Scientist: The target is HI_0341, an uncharacterized protein from Haemophilus influenzae: MSKSYNQRQRKKLHLAEFQELGFLVNFQFAEGTAIETVDETVDRFINEVIQPNGLAYEGSGYLHWEGLVCLEKIGKCDESHRETVKKWLETNGLQQIEVSELFDIWWEYPTKVE

The starting binder is an antibody Fv: VH: QITLKESGPTLVKPTQTLTLTCTFSGFSRSLDKIRVSWIRQPPGKALEWLASILIPDRKYNNPSLKSRLTVTKDTSKNQVVLTMTNMDPVDTATYYCARPDSRKRYRNAFDIWGQGTLVTVSS VL: DIQMTQSPSSLSTSVGDRVTITCRASQDIEILLAWYQQKPGKAPKLLIYAASRLESGVASRFSGSGSGTDFTFTISSLQPEDVATYFCQQNYSKLATFGQGTKLEIK

This is the structural model for those sequences.
């Protein structure tokens, strides 16, 4: 090990026991979906799968949605979180669903797209 | 409930570095993962977006200023810090921190603004 | 970089009049446009998001419409407290840009 961090440093740098893992979620509504239906569906997504599983979601869109899922508290999402989110979206008729592999949301976040 | 407040110097000399802090209050722990943008307004002029810091630490700077701007987030203190180098009198403006509306989930408008802080750059 | 152009730059009208302000985007931004009110010495206040959706607590005399590149903001019956500068803002891109503003005054 080339460098040792104390607990305060590990917390500040989001390393080791302070690592956070999350995943990206993309999905689409059918063309012509009313904004009220979009709002209602995303509200249900938050209330029925995100919040009950201790997750946080940061997403945006109108008909095409992109976002990050991570834990509300410091911690690591796991495969069951990915599966639960994907299943909900499938069951609720969302299209073009993409759920990424788990990654370190602080240090391995996909590079920005132009 | 949730409020933002800018703090820092109100007078800066040309060439100095400006450091401003945006502090959140009224925040639940779940809201530690929210986004912040810095926006300025020169007296009598249009708003200009400066930089955003998103979840967890994704940063976007206005291309015209990006070499001068640094934004950092300290989620343990509910603070975001803007640093802007090589200040010039043309940078005199009211500086705001604002929240892109993450609770609306798809509409990234700025729904919460700090009261703003006027920064004057003069010798 | 998405340019936002407002018209008119200033407007002077009477209490009770209908006010119309327009905003044009340099590219298609779908409905991802917001309108703000800014009173002298104050921070901007979000009035409308998603082109036409009223923010909670905003008076019903304010409305918005449009999609694509052309957007309209309307005050159905101007009130004295509506004296302010009004801005549009696109939020289609992470690189937010604002219109130059429309200063609204009462005759």
């Amino acid at each position: 090990m080339s460098k040792s961090y104390n607990q305060r440093q590990r917390k500040k740098l989001h390393l080791a026991e302070f690592q956070e893992l999350g995943f990206l979620v993309n999905f689409q509504f059918a063309e012509g979906t009313a904004i009220e239906t979009v709002d209602e569906t995303v509200d249900r997504f938050i209330n029925e799968v995100i919040q009950p599983n201790g997750l946080a979601y940061e997403g945006s869109g109108y008909l095409h949605w992109e976002g990050l899922v991570c834990l509300e508290k410091i911690g690591k999402c796991d495969e069951s979180h990915r599966e639960t989110v994907k299943k909900w979206l499938e069951t609720n008729g969302l299209q073009q669903i993409e759920v990424s592999e788990l990654f370190d949301i602080w240090w391995e976040y996909p590079t920005k797209v132009e | 409930q949730i409020t933002l407040k800018e703090s820092g110097p109100t007078l800066v000399k040309p060439t100095q570095t400006l450091t401003l802090t945006c502090t959140f209050s009224g925040f639940s722990r779940s809201l530690d993962k929210i986004r912040v943008s810095w926006i300025r307004q020169p007296p009598g002029k249009a708003l200009e977006w400066l930089a955003s810091i998103l979840i967890p630490d994704r940063k976007y700077n206005n291309p015209s200023l990006k070499s001068r701007l640094t934004v950092t987030k300290d989620t343990s203190k509910n603070q975001v810090v803007l640093t802007m180098t090589n200040m010039d009198p043309v940078d005199t403006a009211t500086y705001y921190c604002a929240r892109p509306d993450s609770r609306k989930r798809y509409r990234n408008a700025f729904d919460i603004w700090g009261q703003g802080t006027l920064v004057t750059v003069s010798s | 970089d998405i340019q936002m152009t407002q018209s008119p730059s200033s407007l002077s009208t009477s209490v009770g009049d209908r006010v119309t302000i327009t905003c044009r985007a340099s590219q298609d931004i779908e409905i991802l446009l917001a309108w703000y009110q800014q009173k002298p010495g104050k921070a901007p206040k979000l009035l409308i998001y998603a082109a036409s959706r009223l923010e909670s607590g905003v008076a019903s005399r304010f409305s918005g419409s449009g999609s694509g590149t052309d957007f309209t903001f309307t005050i159905s019956s101007l009130q004295p407290e509506d004296v302010a500068t009004y801005f549009c803002q696109q939020n289609y891109s992470k690189l937010a840009t604002f219109g130059q503003g429309t200063k609204l005054e009462i005759k």

Where does it sit?

Colleague: It spans an acidic helix bearing Asp39 and Asp43, strands carrying Glu58, Leu68 and Cys70, and loops around Glu20, Tyr62, Glu72 and Trp106. Target residues have no prefix; H: and L: mark the antibody's heavy and light chains, each numbered sequentially. All structures and binding effects here are computed predictions, not measurements.

Scientist: What does H:L54H + H:P56M do in the first round?

Colleague: It is expected to hurt, so the starting design remains our reference. In CDR-H2, H:Pro56 rests against Ile105, Trp106 and Tyr109, while H:Leu54 grazes Glu58. Neither replacement can be placed reliably, leaving the cause uncertain.

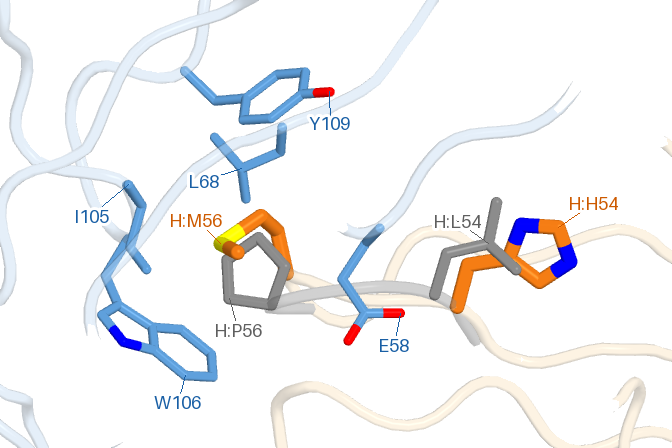
H:L54H + H:P56M near Glu58, Trp106 and Tyr109, with old side chains gray, new ones orange and target residues blue. Throughout, dashed lines are the polar contacts of just the one model drawn; the text counts only contacts that most of the models share.

Scientist: And H:S30R, in CDR-H1?

Colleague: The calculation favors it, and it becomes the reference. Serine only touches Glu72. Arginine reaches Ile74, forms a salt bridge with Glu20 and hydrogen-bonds to the backbone of Leu71, Glu72 and Lys73. Its length and charge plausibly suit this loop, although the pose shifts and H:Lys33 loses its contacts.

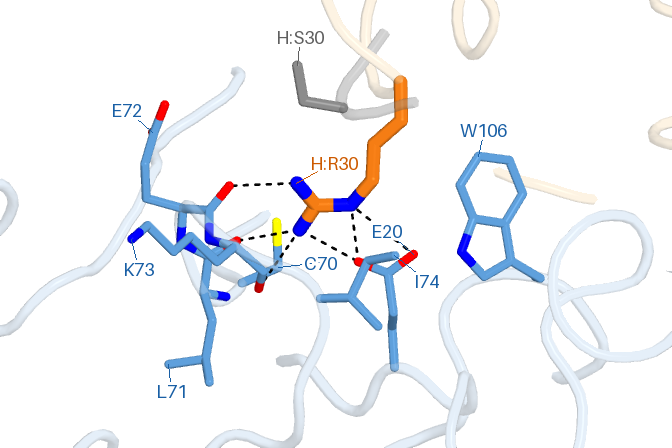
H:S30R near Glu20 and Leu71 through Ile74, with the old binder overlaid on the new pose.

Scientist: What about H:L31F + H:I55F?

Colleague: This pair is expected to help greatly and is kept. In a shifted pose, H:Phe55 trades isoleucine's Phe103 contact for Leu68, Cys70, Ile105 and Trp106, a hydrophobic patch suited to an aromatic ring. H:Phe31 gives up leucine's contacts with Glu58 and Cys70. Neither change is tested alone.

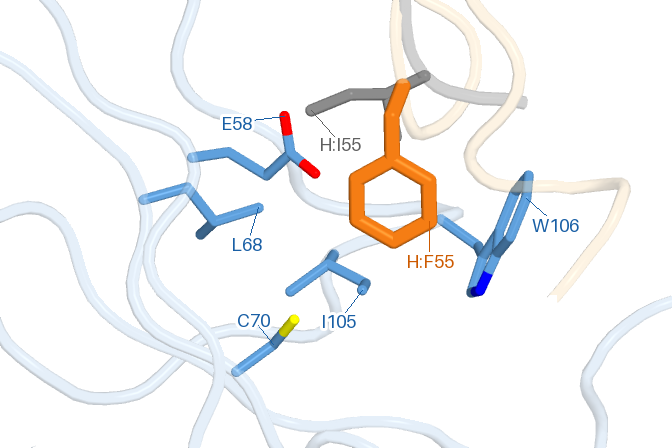
H:I55F near Leu68, Cys70, Ile105 and Trp106, with the old binder overlaid on the new pose.

Scientist: How does H:I34A + H:R107G fare?

Colleague: It is predicted to be helpful and carries forward. In CDR-H3, arginine's glancing contact with Ser60 becomes a hydrogen bond from glycine's backbone. Neither H:Ile34 nor H:Ala34 holds the target, but H:Arg35 gains a salt bridge with Glu58. Smaller side chains may let the loops settle.

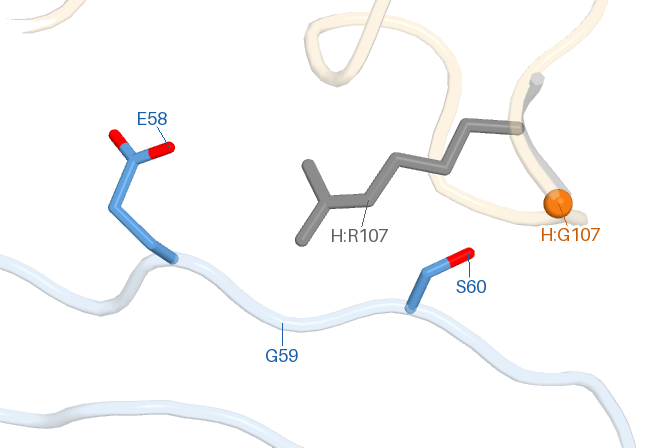
H:R107G beside Glu58, Gly59 and Ser60.

Scientist: And H:K33R + H:R103K?

Colleague: It is slightly favored, giving a new reference. Both changes preserve positive charge, and neither position steadily touches the target before or after, so contacts don't explain the gain.

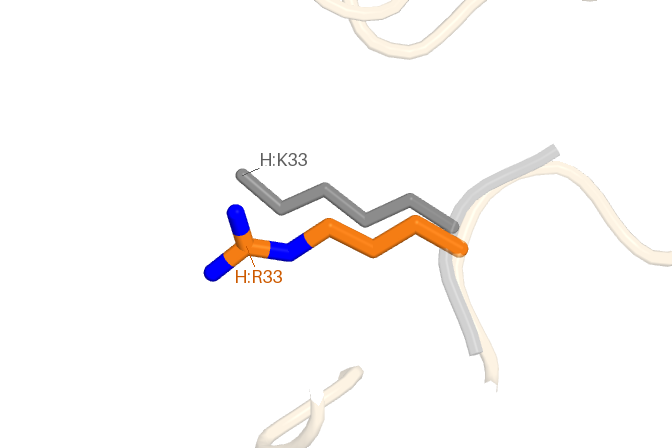
H:K33R, with no target residue close enough to draw.

Scientist: What happens with H:R35N + L:I31V?

Colleague: The calculation disfavors it. Neutral asparagine loses the salt bridge to Glu58, and the shorter valine in CDR-L1 keeps Tyr62 but no longer reaches Ile35. Either loss could matter, and the reference stands.

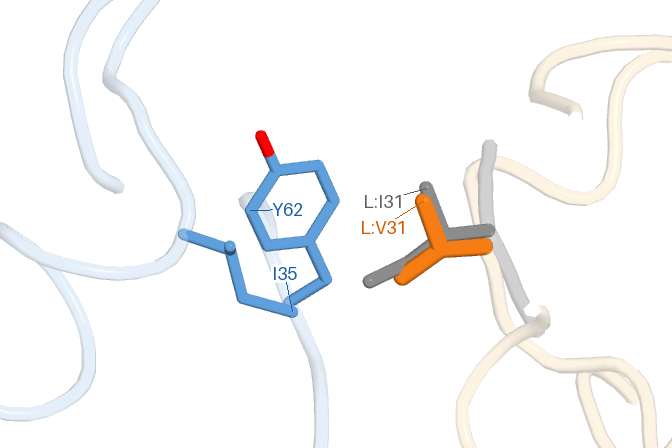
L:I31V beside Ile35 and Tyr62.

Scientist: How about H:F31W + H:R58K?

Colleague: That is predicted to be harmful and is dropped. In the current reference, H:Phe31 lies against Ala56, Cys70 and Glu72; tryptophan finds no stable contact, perhaps because of its bulk. H:Lys58 retains arginine's contact with Tyr109.

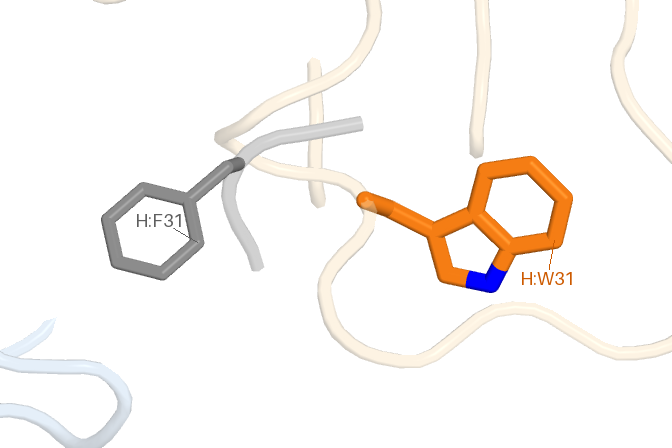
H:F31W, with the old binder overlaid on the new pose and no target residue close enough to draw.

Scientist: And L:I31V + L:R53Y?

Colleague: It is strongly disfavored, so neither stays. Valine again loses Ile35. In CDR-L2, tyrosine touches Ile35 as arginine does, but cannot make the salt bridge to Asp39, suggesting that positive charge is useful beside this helix.

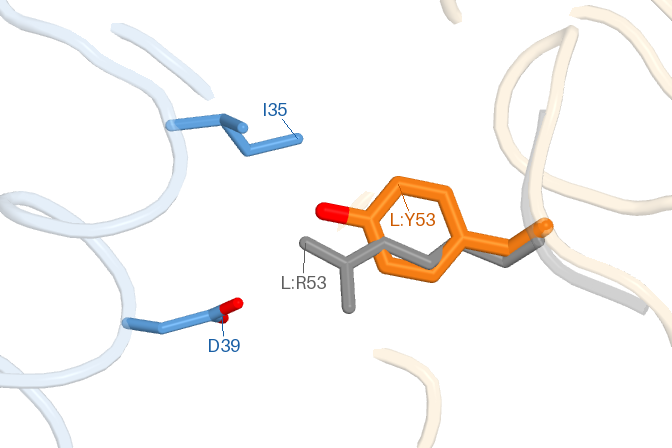
L:R53Y beside Ile35 and Asp39.

Scientist: What does H:Y106F + L:E30I do?

Colleague: It is expected to hurt badly and is discarded. H:Tyr106 nestles among Ile35, Val38 and Tyr62 and hydrogen-bonds to Asp39, while L:Glu30 hydrogen-bonds to His64 and the Leu63 backbone. With nonpolar replacements the antibody sits differently, H:Phe106 meeting Trp106 and Trp107, and L:Ile30 meeting Tyr5, Gln9 and Leu13. The lost bonds may help specify the pose.

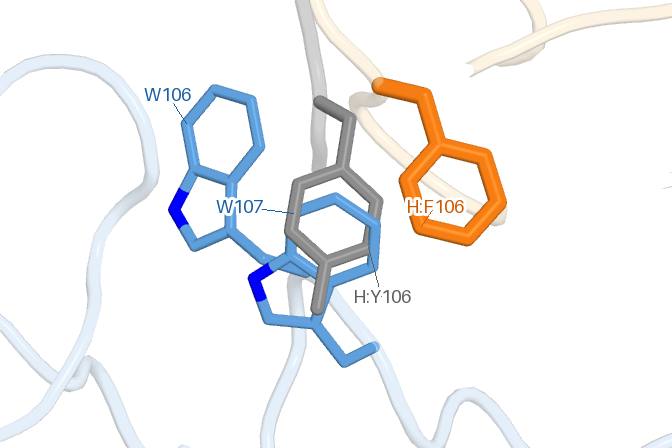
H:Y106F near target Trp106 and Trp107, with the old binder overlaid on the new pose.

Scientist: And the round with H:D57H + L:I31M?

Colleague: It is disfavored, leaving the reference unchanged. Histidine keeps aspartate's contact with Trp106, and methionine keeps isoleucine's with Ile35 and Tyr62. The contacts offer no clear explanation.

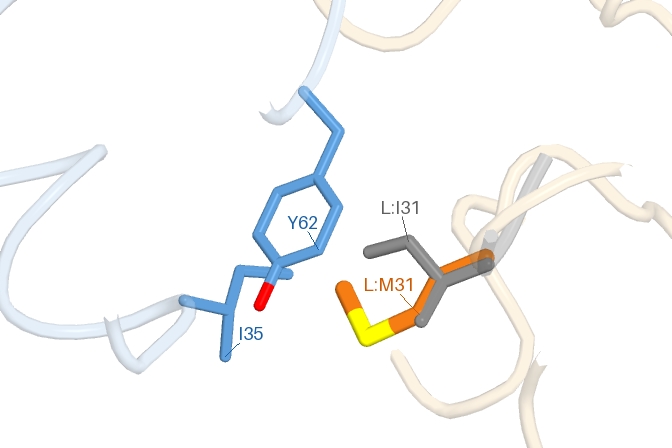
L:I31M beside Ile35 and Tyr62.

Scientist: What about H:R105D alone?

Colleague: This change is predicted to be harmful and is not kept. Arginine forms salt bridges with Asp39 and Asp43 and leans on Val42 and Trp65. Aspartate loses all of these, touching Ser60 and retaining the backbone bond to Gly61. A short, negative side chain probably suits the acidic helix poorly.

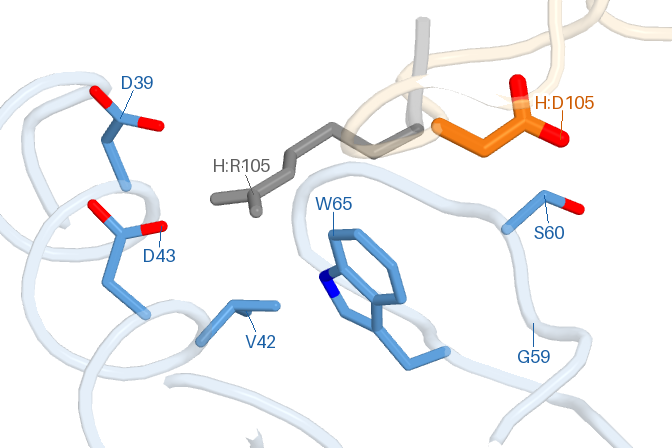
H:R105D near Asp39, Val42, Asp43, Ser60 and Trp65.

Scientist: How does H:R30S + H:G107R come out?

Colleague: The calculation strongly disfavors restoring these starting residues, so the reference holds. Serine gives up Glu20 and the backbone bonds around Glu72, the pose shifts, and H:Phe31 loses its contacts. H:Arg107 gains bonds to Ser60, the His64 backbone and Glu66, apparently without compensating.

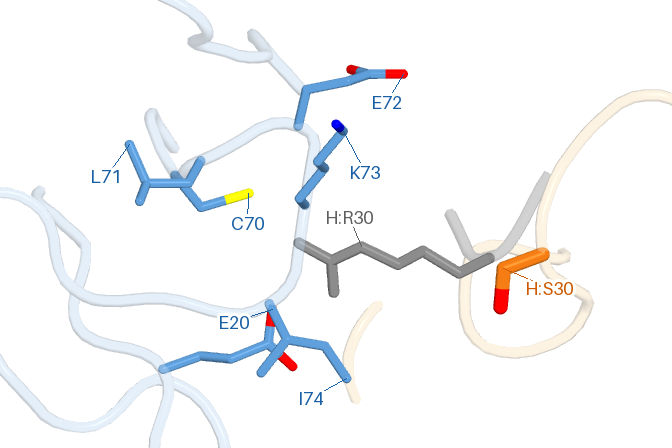
H:R30S near Glu20 and Cys70 through Ile74.

Scientist: And H:R105H + H:G107Y?

Colleague: It is predicted to be harmless but no real gain, so the reference stays. Histidine loses the salt bridges yet keeps Val42 and Trp65 and hydrogen-bonds to Asp43. Tyrosine rests on Ser60, which glycine now only brushes. Packing and polar contact may substitute for charge here.

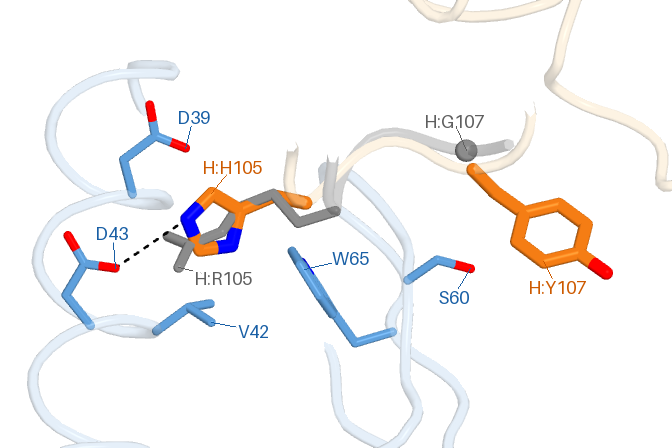
H:R105H + H:G107Y near Val42, Asp43, Ser60 and Trp65.

Scientist: What comes of H:R30Y + H:R58F?

Colleague: It is expected to hurt greatly and is set aside. Tyrosine lies along Cys70 through Lys73 and keeps some backbone bonds, but loses the Glu20 salt bridge. H:Phe58 adds Leu24, Phe103 and Pro110 to the Tyr109 contact, while H:Phe31 and H:Phe55 lose some packing. The new aromatic contacts seemingly cannot offset those losses.

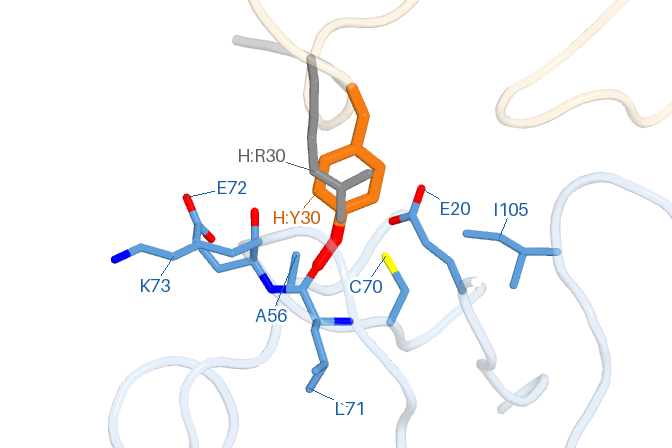
H:R30Y near Glu20 and Cys70 through Lys73.

Scientist: How about H:F31K + H:Y106I?

Colleague: It is slightly disfavored and is not adopted. Lysine loses phenylalanine's contacts with Ala56, Cys70 and Glu72. Isoleucine forfeits the Asp39 hydrogen bond but keeps Ile35, Val38 and Tyr62 and adds Trp65, which may limit the cost.

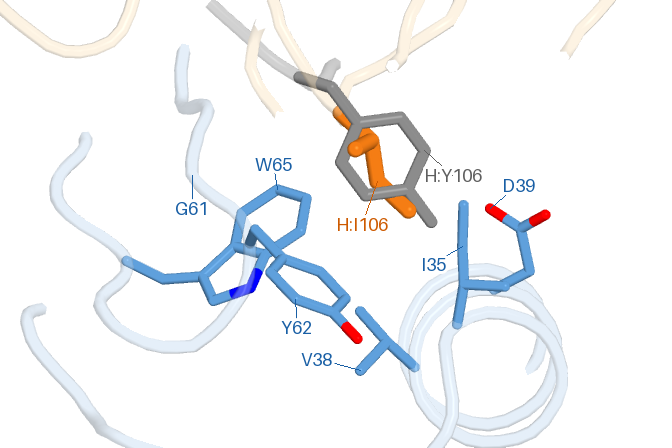
H:Y106I among Ile35, Val38, Asp39, Tyr62 and Trp65.

Scientist: And H:R30N + H:Y106K?

Colleague: The pair is predicted to be harmful. As the pose shifts, asparagine keeps none of arginine's hold on Glu20 or the Glu72 loop. Lysine pairs with Asp39 and still touches Ile35, but loses Val38 and Tyr62. The new salt bridge appears insufficient.

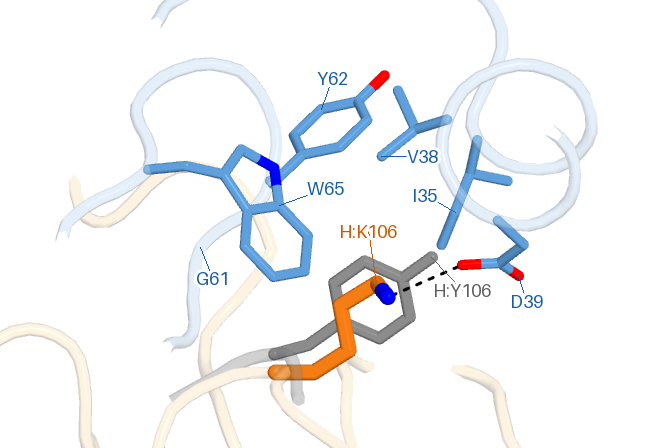
H:Y106K among Ile35, Val38, Asp39 and Tyr62.

Scientist: Which design comes out best overall?

Colleague: The reference from round five, carrying H:S30R + H:L31F + H:K33R + H:I34A + H:I55F + H:R103K + H:R107G. The calculation strongly favors it over the start and models its interface confidently. Its sequence is: VH: QITLKESGPTLVKPTQTLTLTCTFSGFSRRFDRARVSWIRQPPGKALEWLASILFPDRKYNNPSLKSRLTVTKDTSKNQVVLTMTNMDPVDTATYYCARPDSKKRYGNAFDIWGQGTLVTVSS VL: DIQMTQSPSSLSTSVGDRVTITCRASQDIEILLAWYQQKPGKAPKLLIYAASRLESGVASRFSGSGSGTDFTFTISSLQPEDVATYFCQQNYSKLATFGQGTKLEIK

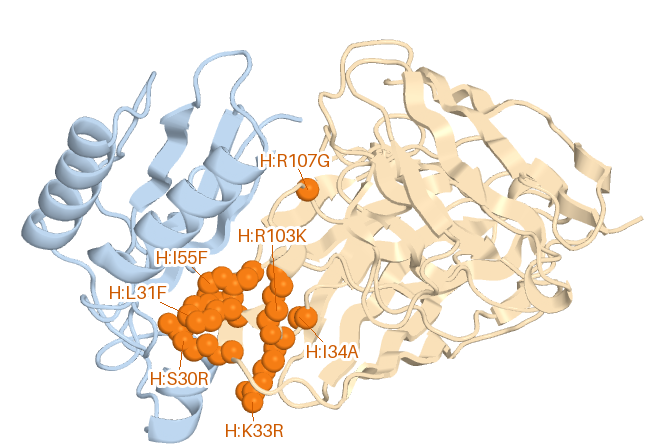
The final complex, with the target pale blue, the binder pale orange and side chains that differ from the start as orange spheres.

Scientist: So what does this target want from a binder?

Colleague: The predictions favor a long, positive hydrogen-bond donor, H:Arg30, linking Glu20 to the backbone around Glu72; that is the one gain traced to a single change. Favored designs also set H:Phe31 against Ala56 and Cys70, H:Phe55 and H:Pro56 against the hydrophobic patch around Trp106, and H:Arg35 against Glu58.

At the acidic helix, they favor positive L:Arg53 and side chains combining packing with polar contact: H:Tyr106 and H:Arg105, with H:His105 tolerated alongside H:Tyr107. Nearby, L:Ile31 spans Ile35 and Tyr62, and L:Glu30 hydrogen-bonds to His64.

They argue against replacing H:Arg105 with an acid. Less certainly, because those changes come in pairs, they disfavor replacing H:Arg30 or L:Ile31, enlarging H:Phe31, and trading salt bridges or hydrogen bonds for hydrophobic surface.